Client: My target is a bacterial DUF2442 domain-containing protein. Where does my nanobody sit on it?

Consultant: Along an acidic strand and the neighbouring loops and helix. Nothing here has been tested at the bench: structures and binding effects alike are computed.

Client: The target sequence is: MSTYTFPREARIHQVRFDNECIHVKLLDGRVISVPLQWIPTLYNAMPEEREKYEINQNRTMIIWDPDRSTINDEVSIADYIEQKKEIPNVWS

The starting nanobody, numbered sequentially rather than by an antibody scheme, is: QVQLVESGGGLVQAGGSLRLSCAASGSLLSKFNVGWYRQAPGKQREVVATSNRGGRTRYADSVKGRFTISRDNDKNTVDLQMNNLKPEDTADYYCRAMQVKRFGDVEDYWGQGTQVTVSS

Here is the predicted structure of the unmutated complex.
């Protein structure tokens, strides 16, 4: 019986932005890149407001507190890992 | 302190429609991820539809194309439009508001539920 399993649920290590995407590096080494246009609250915000995020304790979500940023949103990384038809796959 | 009150449930024939509404008091729903859940007799409570506070929605496969979740921030409500109802949609329907805070604190509120019965 095989005992191999994927070691961990996707957990966020690092988040960075450029003009087009949010890039999320996971603890297991994967990098997920999501177009900002797919997340209008991020796309329409000033770049400095995007930087006012927090990562939850389980490292599964990126959270913007509307009391600290103009952004009122949360991004769960699991939403973008298994939706290859709807999100461009930058990992192959 | 948030209170959630569901309404709009009832008896409907298969193929019919119902609109459920969840009214919140004590806080603005715009601060919360919201959703509708259901529980049929003898079964576990399951997710039906969710709307995150950024406006993205998700649906259970069994209701996609038939149910629509929507928010009205002016009324402080979240609604579930249910079309083409089937007997397997019979359940108690619950509204949920959930917020994850900066340090992992969670606010999680449930309504008391509203019964939907779909007859064949």
């Amino acid at each position: 019986m095989s005992t191999y399993t994927f070691p961990r649920e996707a957990r966020i290590h690092q988040v960075r932005f450029d003009n087009e995407c949010i890039h999320v590096k996971l603890l297991d080494g994967r990098v997920i890149s999501v177009p900002l246009q797919w997340i209008p609250t991020l796309y329409n915000a000033m770049p400095e407001e995007r930087e006012k995020y927090e990562i939850n304790q389980n490292r599964t979500m990126i959270i913007w507190d509307p009391d600290r940023s103009t952004i009122n949103d949360e991004v769960s990384i699991a939403d973008y890992i298994e939706q290859k038809k709807e999100i461009p796959n930058v990992w192959s | 302190q948030v209170q959630l009150v569901e309404s709009g449930g009832g008896l409907v024939q298969a193929g019919g429609s119902l609109r459920l509404s969840c009214a919140a008091s004590g806080s603005l729903l715009s601060k919360f991820n919201v959703g509708w859940y259901r529980q049929a007799p003898g079964k576990q409570r399951e997710v039906v539809a969710t709307s995150n506070r950024g406006g993205r929605t998700r649906y259970a496969d069994s209701v996609k194309g038939r149910f629509t979740i929507s928010r009205d921030n002016d009324k402080n409500t979240v609604d579930l439009q249910m079309n083409n109802l089937k007997p397997e949609d019979t359940a108690d329907y619950y509204c949920r508001a959930m917020q994850v805070k900066r340090f992992g604190d969670v606010e999680d509120y449930w309504g008391q539920g509203t019964q939907v019965t779909v007859s064949s």

What does N52L do to the binder?

Consultant: Asn52, in CDR2, hydrogen-bonds to the target's Asp73 and the backbone of Glu74. The variant ranks far worse, with no reliable pose. Leucine's side chain cannot hydrogen-bond, which probably leaves those polar groups unpartnered.

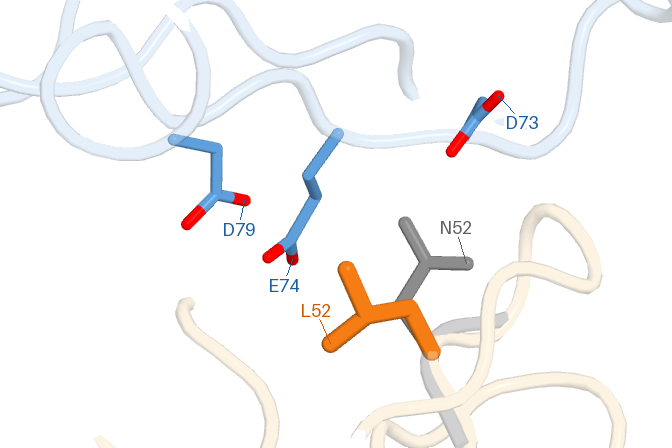
N52L by the target's Asp73, Glu74 and Asp79, with the old side chain gray, the new one orange and target residues blue. Only one of the repeated predictions is pictured each time, with dashes for its possible hydrogen bonds; the text goes by what most predictions agree on, which may be fewer bonds.

Client: What about R53H?

Consultant: Arg53, also in CDR2, hydrogen-bonds to the backbone of the target's Trp64 and Asp73, rests against Asp73 and forms a salt bridge with Glu74. Computed binding drops sharply, and the placement becomes uncertain. Histidine is shorter and mostly neutral, so it probably cannot span these partners.

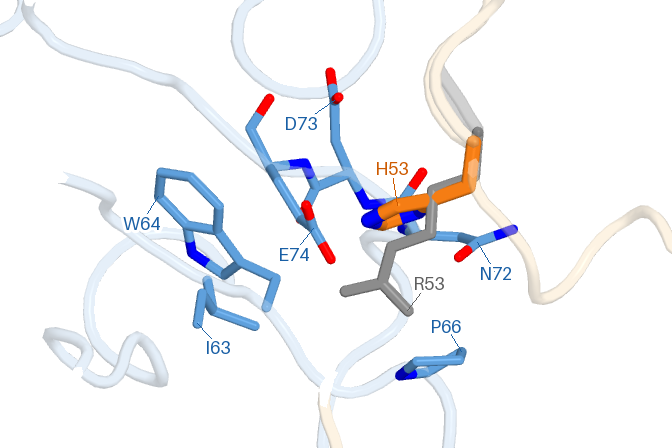
R53H near the target's Trp64, Asp73 and Glu74.

Client: And N33H with R53A?

Consultant: Asn33, in CDR1, hydrogen-bonds to the target's Glu74, which Arg53 also holds. This is a much poorer predicted binder, without a dependable pose. Alanine cannot replace arginine's bonds, though either substitution could be responsible.

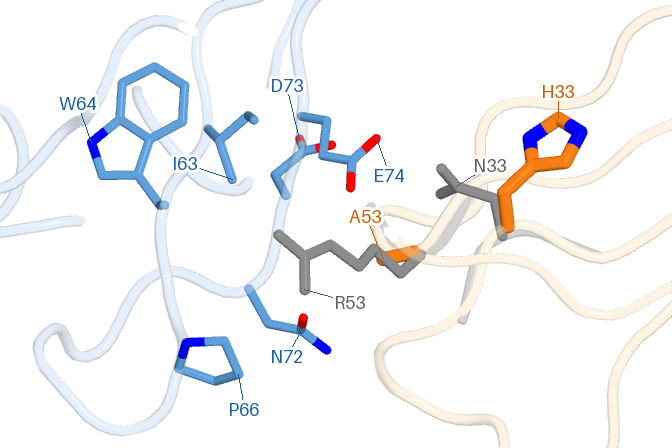
N33H and R53A with the target's Trp64, Asp73 and Glu74.

Client: Suppose I combine N52A and R102G?

Consultant: Asn52 bonds to the target's Asp73 and Glu74. Arg102, in CDR3, lies against the target's Glu54 in a salt bridge, near the like-charged Arg68. The pair is predicted to impair binding severely, and no convincing complex emerges. Both polar side chains are gone, so the blame cannot be divided.

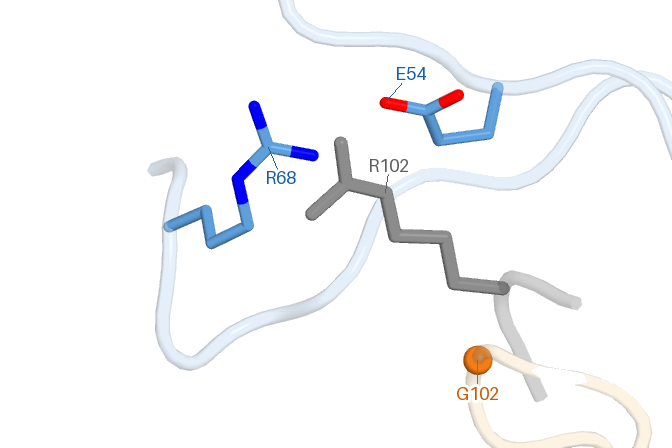
R102G near the target's Glu54 and Arg68.

Client: How does N33D fare with R58I?

Consultant: Asn33 bonds to the target's Glu74, and CDR2's Arg58 forms a salt bridge with the target's Asp79. Predicted binding is far weaker, and the pose is unresolved. Adding a negative charge and removing a positive one plausibly both hurt on this acidic surface.

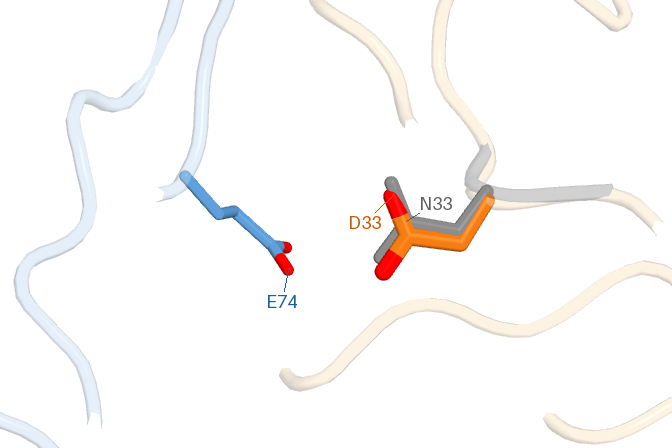
N33D beside the target's Glu74.

Client: What of N33I and G54Q?

Consultant: Asn33 holds the target's Glu74, while the backbone of Gly54, in CDR2, hydrogen-bonds to the target's Asp73. The variant ranks much worse and has no trustworthy placement. Glutamine may strain a turn suited to glycine, but isoleucine could contribute too.

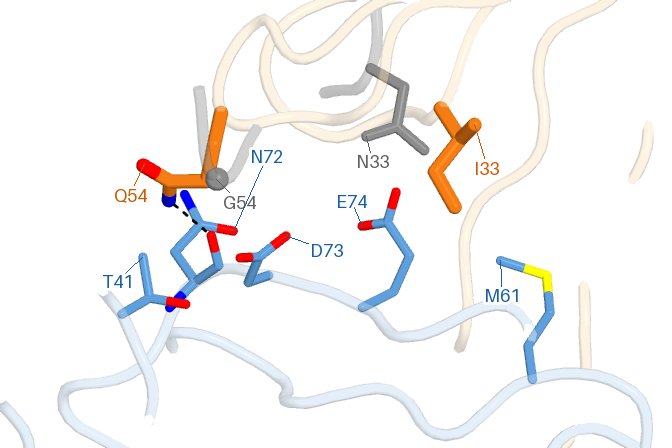
N33I and G54Q near the target's Asn72, Asp73 and Glu74.

Client: N52W together with R58L?

Consultant: The original residues engage the target's Asp73 and Glu74, and its Asp79, respectively. Computed binding falls steeply, with no clear docking. Hydrophobic side chains are probably poor partners for these carboxylates, and tryptophan may also crowd them.

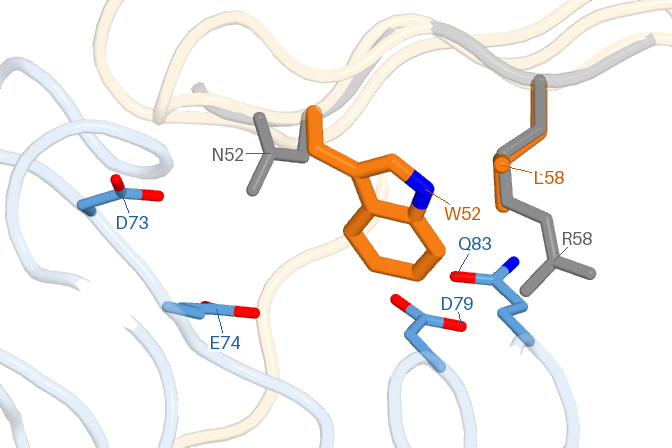
N52W and R58L with the target's Asp73, Glu74 and Asp79.

Client: What happens with R53Y?

Consultant: Arg53 links the backbone of the target's Trp64 and Asp73 with the Glu74 side chain. Tyrosine makes a far poorer predicted binder, whose position is uncertain. Its hydroxyl can hydrogen-bond, but a rigid, neutral ring seems no match for a flexible, charged arginine.

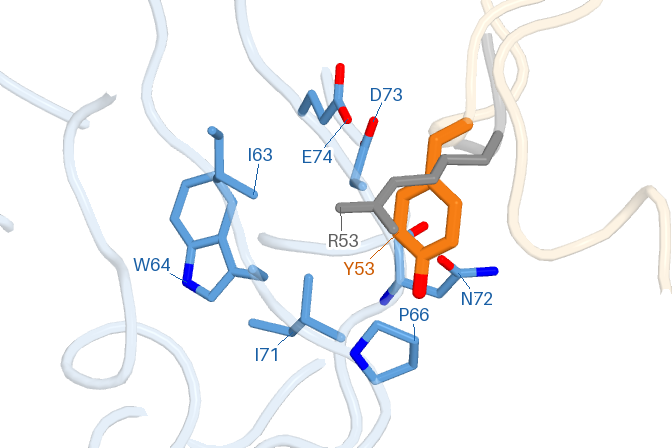
R53Y near the target's Trp64, Asp73 and Glu74.

Client: And N52I plus G54Y?

Consultant: Asn52 and the Gly54 backbone both bond to the target's Asp73, and Asn52 also reaches Glu74. The combination is predicted to bind much more weakly, with no settled pose. Lost hydrogen bonds, added bulk in the turn, or both could explain it.

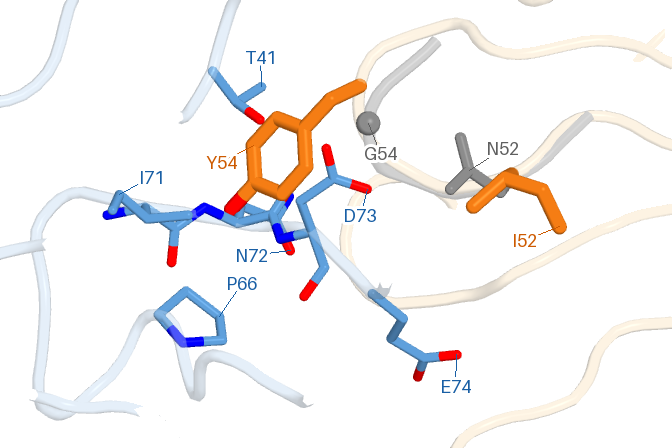
N52I and G54Y by the target's Asn72, Asp73 and Glu74.

Client: What does R102G do alone?

Consultant: It removes the arginine paired with the target's Glu54. The variant ranks far below the starting design, still the running best, and cannot be placed reliably. Glycine gives up charge and packing, and may loosen CDR3.

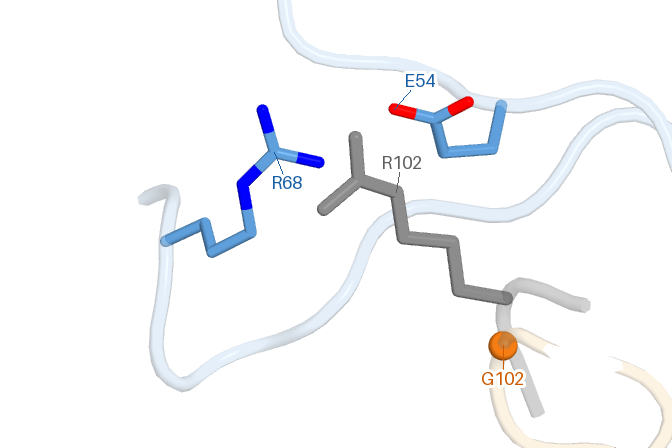
R102G with the target's Glu54 and Arg68.

Client: How about N33P with D105Q?

Consultant: Asn33 hydrogen-bonds to the target's Glu74, whereas CDR3's Asp105 has no consistent target contact. Computed binding goes up, and this becomes the running best. Pro33 rests against Glu74, as the binder's Asn52 now does, while Gln105 makes no lasting contact. Proline may stiffen CDR1, or shedding a negative charge may suit the acidic target; the effects are not separated.

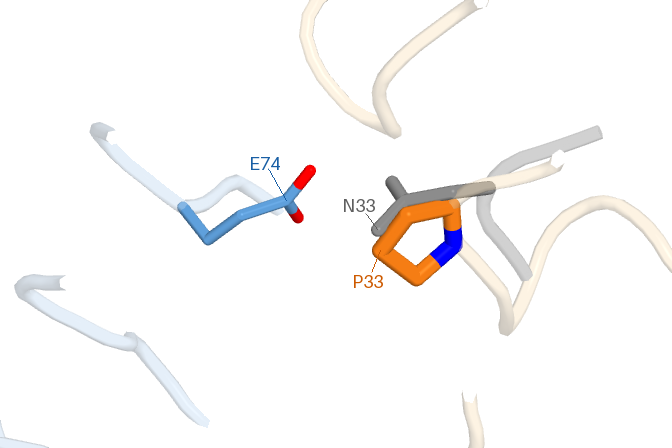
N33P beside the target's Glu74.

Client: From there, P33D and R53V?

Consultant: Pro33 leans on the target's Glu74. Arg53 keeps its network, which here includes the target's Asn72. The variant is predicted to bind far more weakly and lacks a credible pose. Aspartate may repel Glu74, and valine cannot supply arginine's salt bridge.

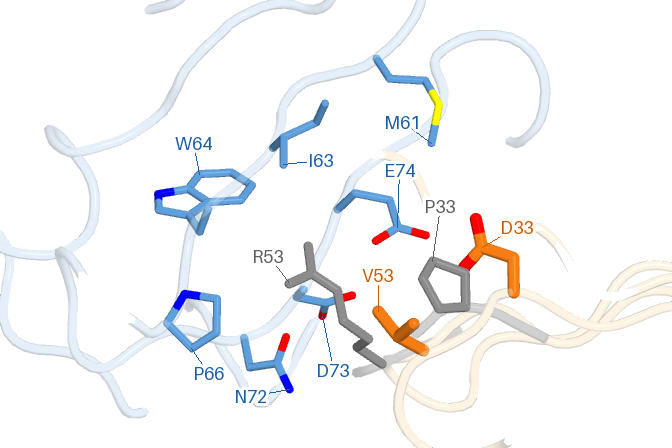
P33D and R53V near the target's Asn72, Asp73 and Glu74.

Client: What about G104Q?

Consultant: The backbone of Gly104, in CDR3, hydrogen-bonds to the target's Glu54 and to the backbone of its Gln57. The variant ranks better and takes over as the running best. The pose shifts, Gln104 has no persistent target contact, and Pro33 eases away from Glu74. These contacts do not explain the gain.

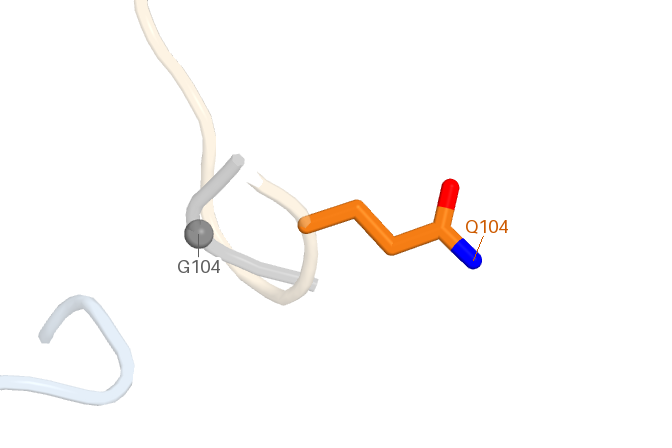
G104Q, with the earlier binder superposed on the new pose and no target residue near enough to draw.

Client: And N52S with R58L?

Consultant: Asn52 now bonds to the target's Asp73 and Glu74 and nestles against the latter; Arg58 lies on Asp79 in a salt bridge. Computed binding goes down a long way, leaving the pose in doubt. Serine may be too short and leucine lacks the charge, but neither is isolated.

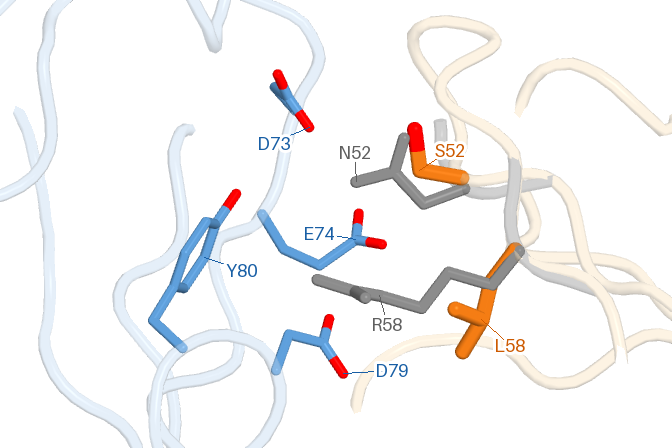
N52S and R58L with the target's Asp73, Glu74 and Asp79.

Client: What if R53Y comes with K101I?

Consultant: Arg53 grips the target's Trp64 backbone and Asn72 through Glu74, while CDR3's Lys101 only grazes the target's Asn56, Met61 and Ile63. This ranks far worse, with no reliable complex. R53Y alone did likewise earlier, so it may be sufficient here.

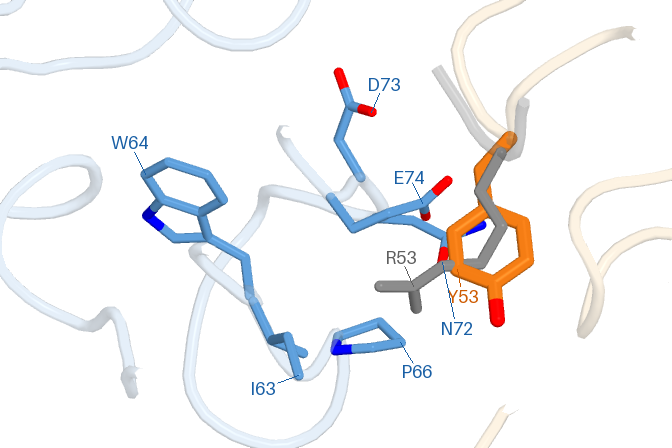
R53Y by the target's Trp64, Asn72, Asp73 and Glu74.

Client: How does P33Y fare?

Consultant: In the running best, Pro33 just brushes the target's Glu74. Tyrosine is predicted to impair binding greatly, and the placement is uncertain. Even a light contact may leave no room for a large ring, or proline's constraint on the loop may matter.

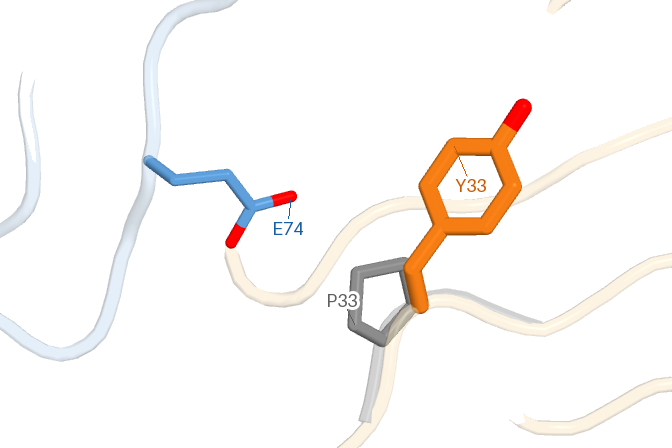
P33Y beside the target's Glu74.

Client: And R56Q?

Consultant: Arg56, in CDR2, forms a salt bridge with the target's Asp73 and hydrogen-bonds to the Glu74 backbone. The result is a much poorer predicted binder with no dependable pose. Glutamine stays polar, so charge or reach is probably what is missing.

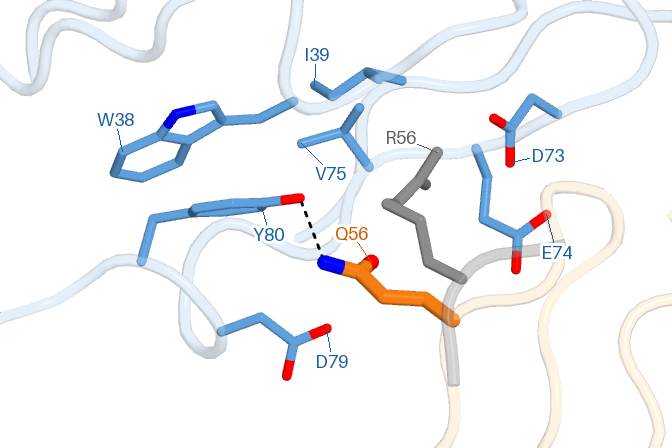
R56Q near the target's Asp73, Glu74 and Asp79.

Client: R53Q along with K101G?

Consultant: Arg53 holds the target's Trp64 backbone and Asn72 through Glu74; Lys101 skims Asn56, Met61 and Ile63. Predicted binding weakens greatly, and no clear pose remains. Glutamine cannot form the salt bridge, though glycine may also unsettle CDR3.

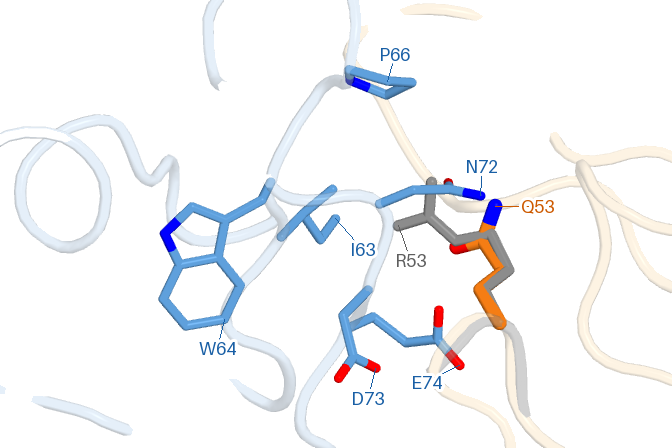
R53Q with the target's Trp64, Asn72, Asp73 and Glu74.

Client: What about R102K and Q105L?

Consultant: Arg102 now rests on the target's Ile63 and forms a salt bridge with its Asp65, while Gln105 has no regular partner. The variant is predicted to bind more tightly and is carried forward. The pose shifts, and Lys102 bonds backbone to backbone with the target's Gln57; Leu105 has no stable target contact. Pro33 packs against the target's Glu74 and Trp91, and the binder's framework Tyr37 hydrogen-bonds to the Trp91 backbone. This repositioning may explain the gain, which belongs to the pair.

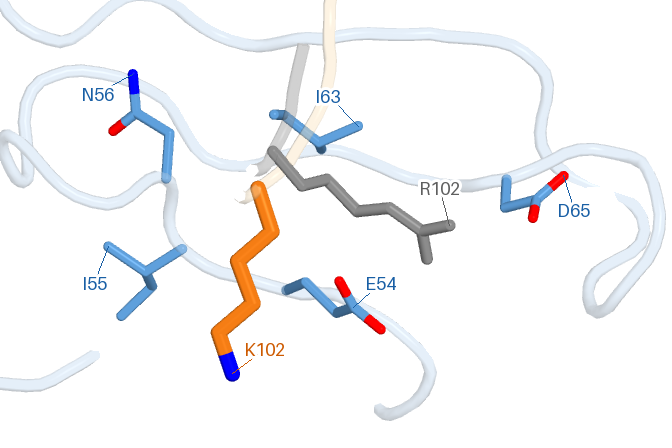
R102K near the target's Glu54, Ile63 and Asp65.

Client: Which design is best overall?

Consultant: That one, carrying N33P, R102K, G104Q and Q105L, with position 105 originally aspartate. It ranks far better than the start, and its modelled interface is confident.

Its sequence is: QVQLVESGGGLVQAGGSLRLSCAASGSLLSKFPVGWYRQAPGKQREVVATSNRGGRTRYADSVKGRFTISRDNDKNTVDLQMNNLKPEDTADYYCRAMQVKKFQLVEDYWGQGTQVTVSS

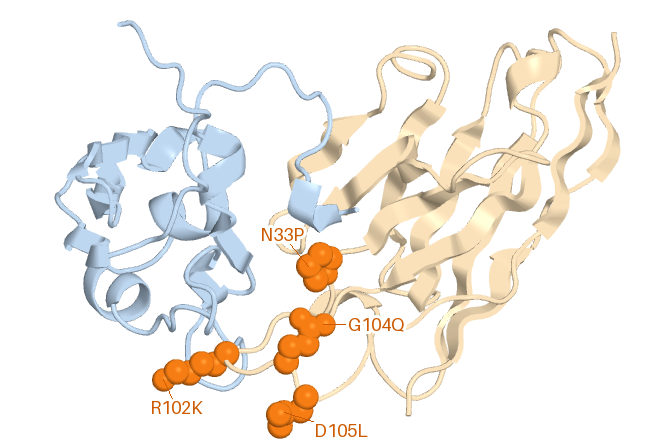
The final complex, with the target pale blue, the binder pale orange and side chains differing from the start as orange spheres.

Client: So what does this target want from a binder?

Consultant: The predictions favor a polar, positively charged CDR2 facing the target's Asp73, Glu74 and Asp79. Keep the binder's Asn52 for hydrogen bonds and Arg53 and Arg56 for charge and reach. Keep Gly54 and Arg58 too, though they were only changed alongside other residues.

They also favor compact Pro33, lysine at 102 and neutral residues at 104 and 105, although only G104Q improved the ranking on its own. In the final model, the binder's Pro33, Tyr37, Thr50 and Met98 pack around the target's Trp91, suggesting that this patch suits nonpolar contact.

Avoid hydrophobic replacements at 52, neutral ones at 53 and 56, glycine at 102, and tyrosine or probably aspartate at 33.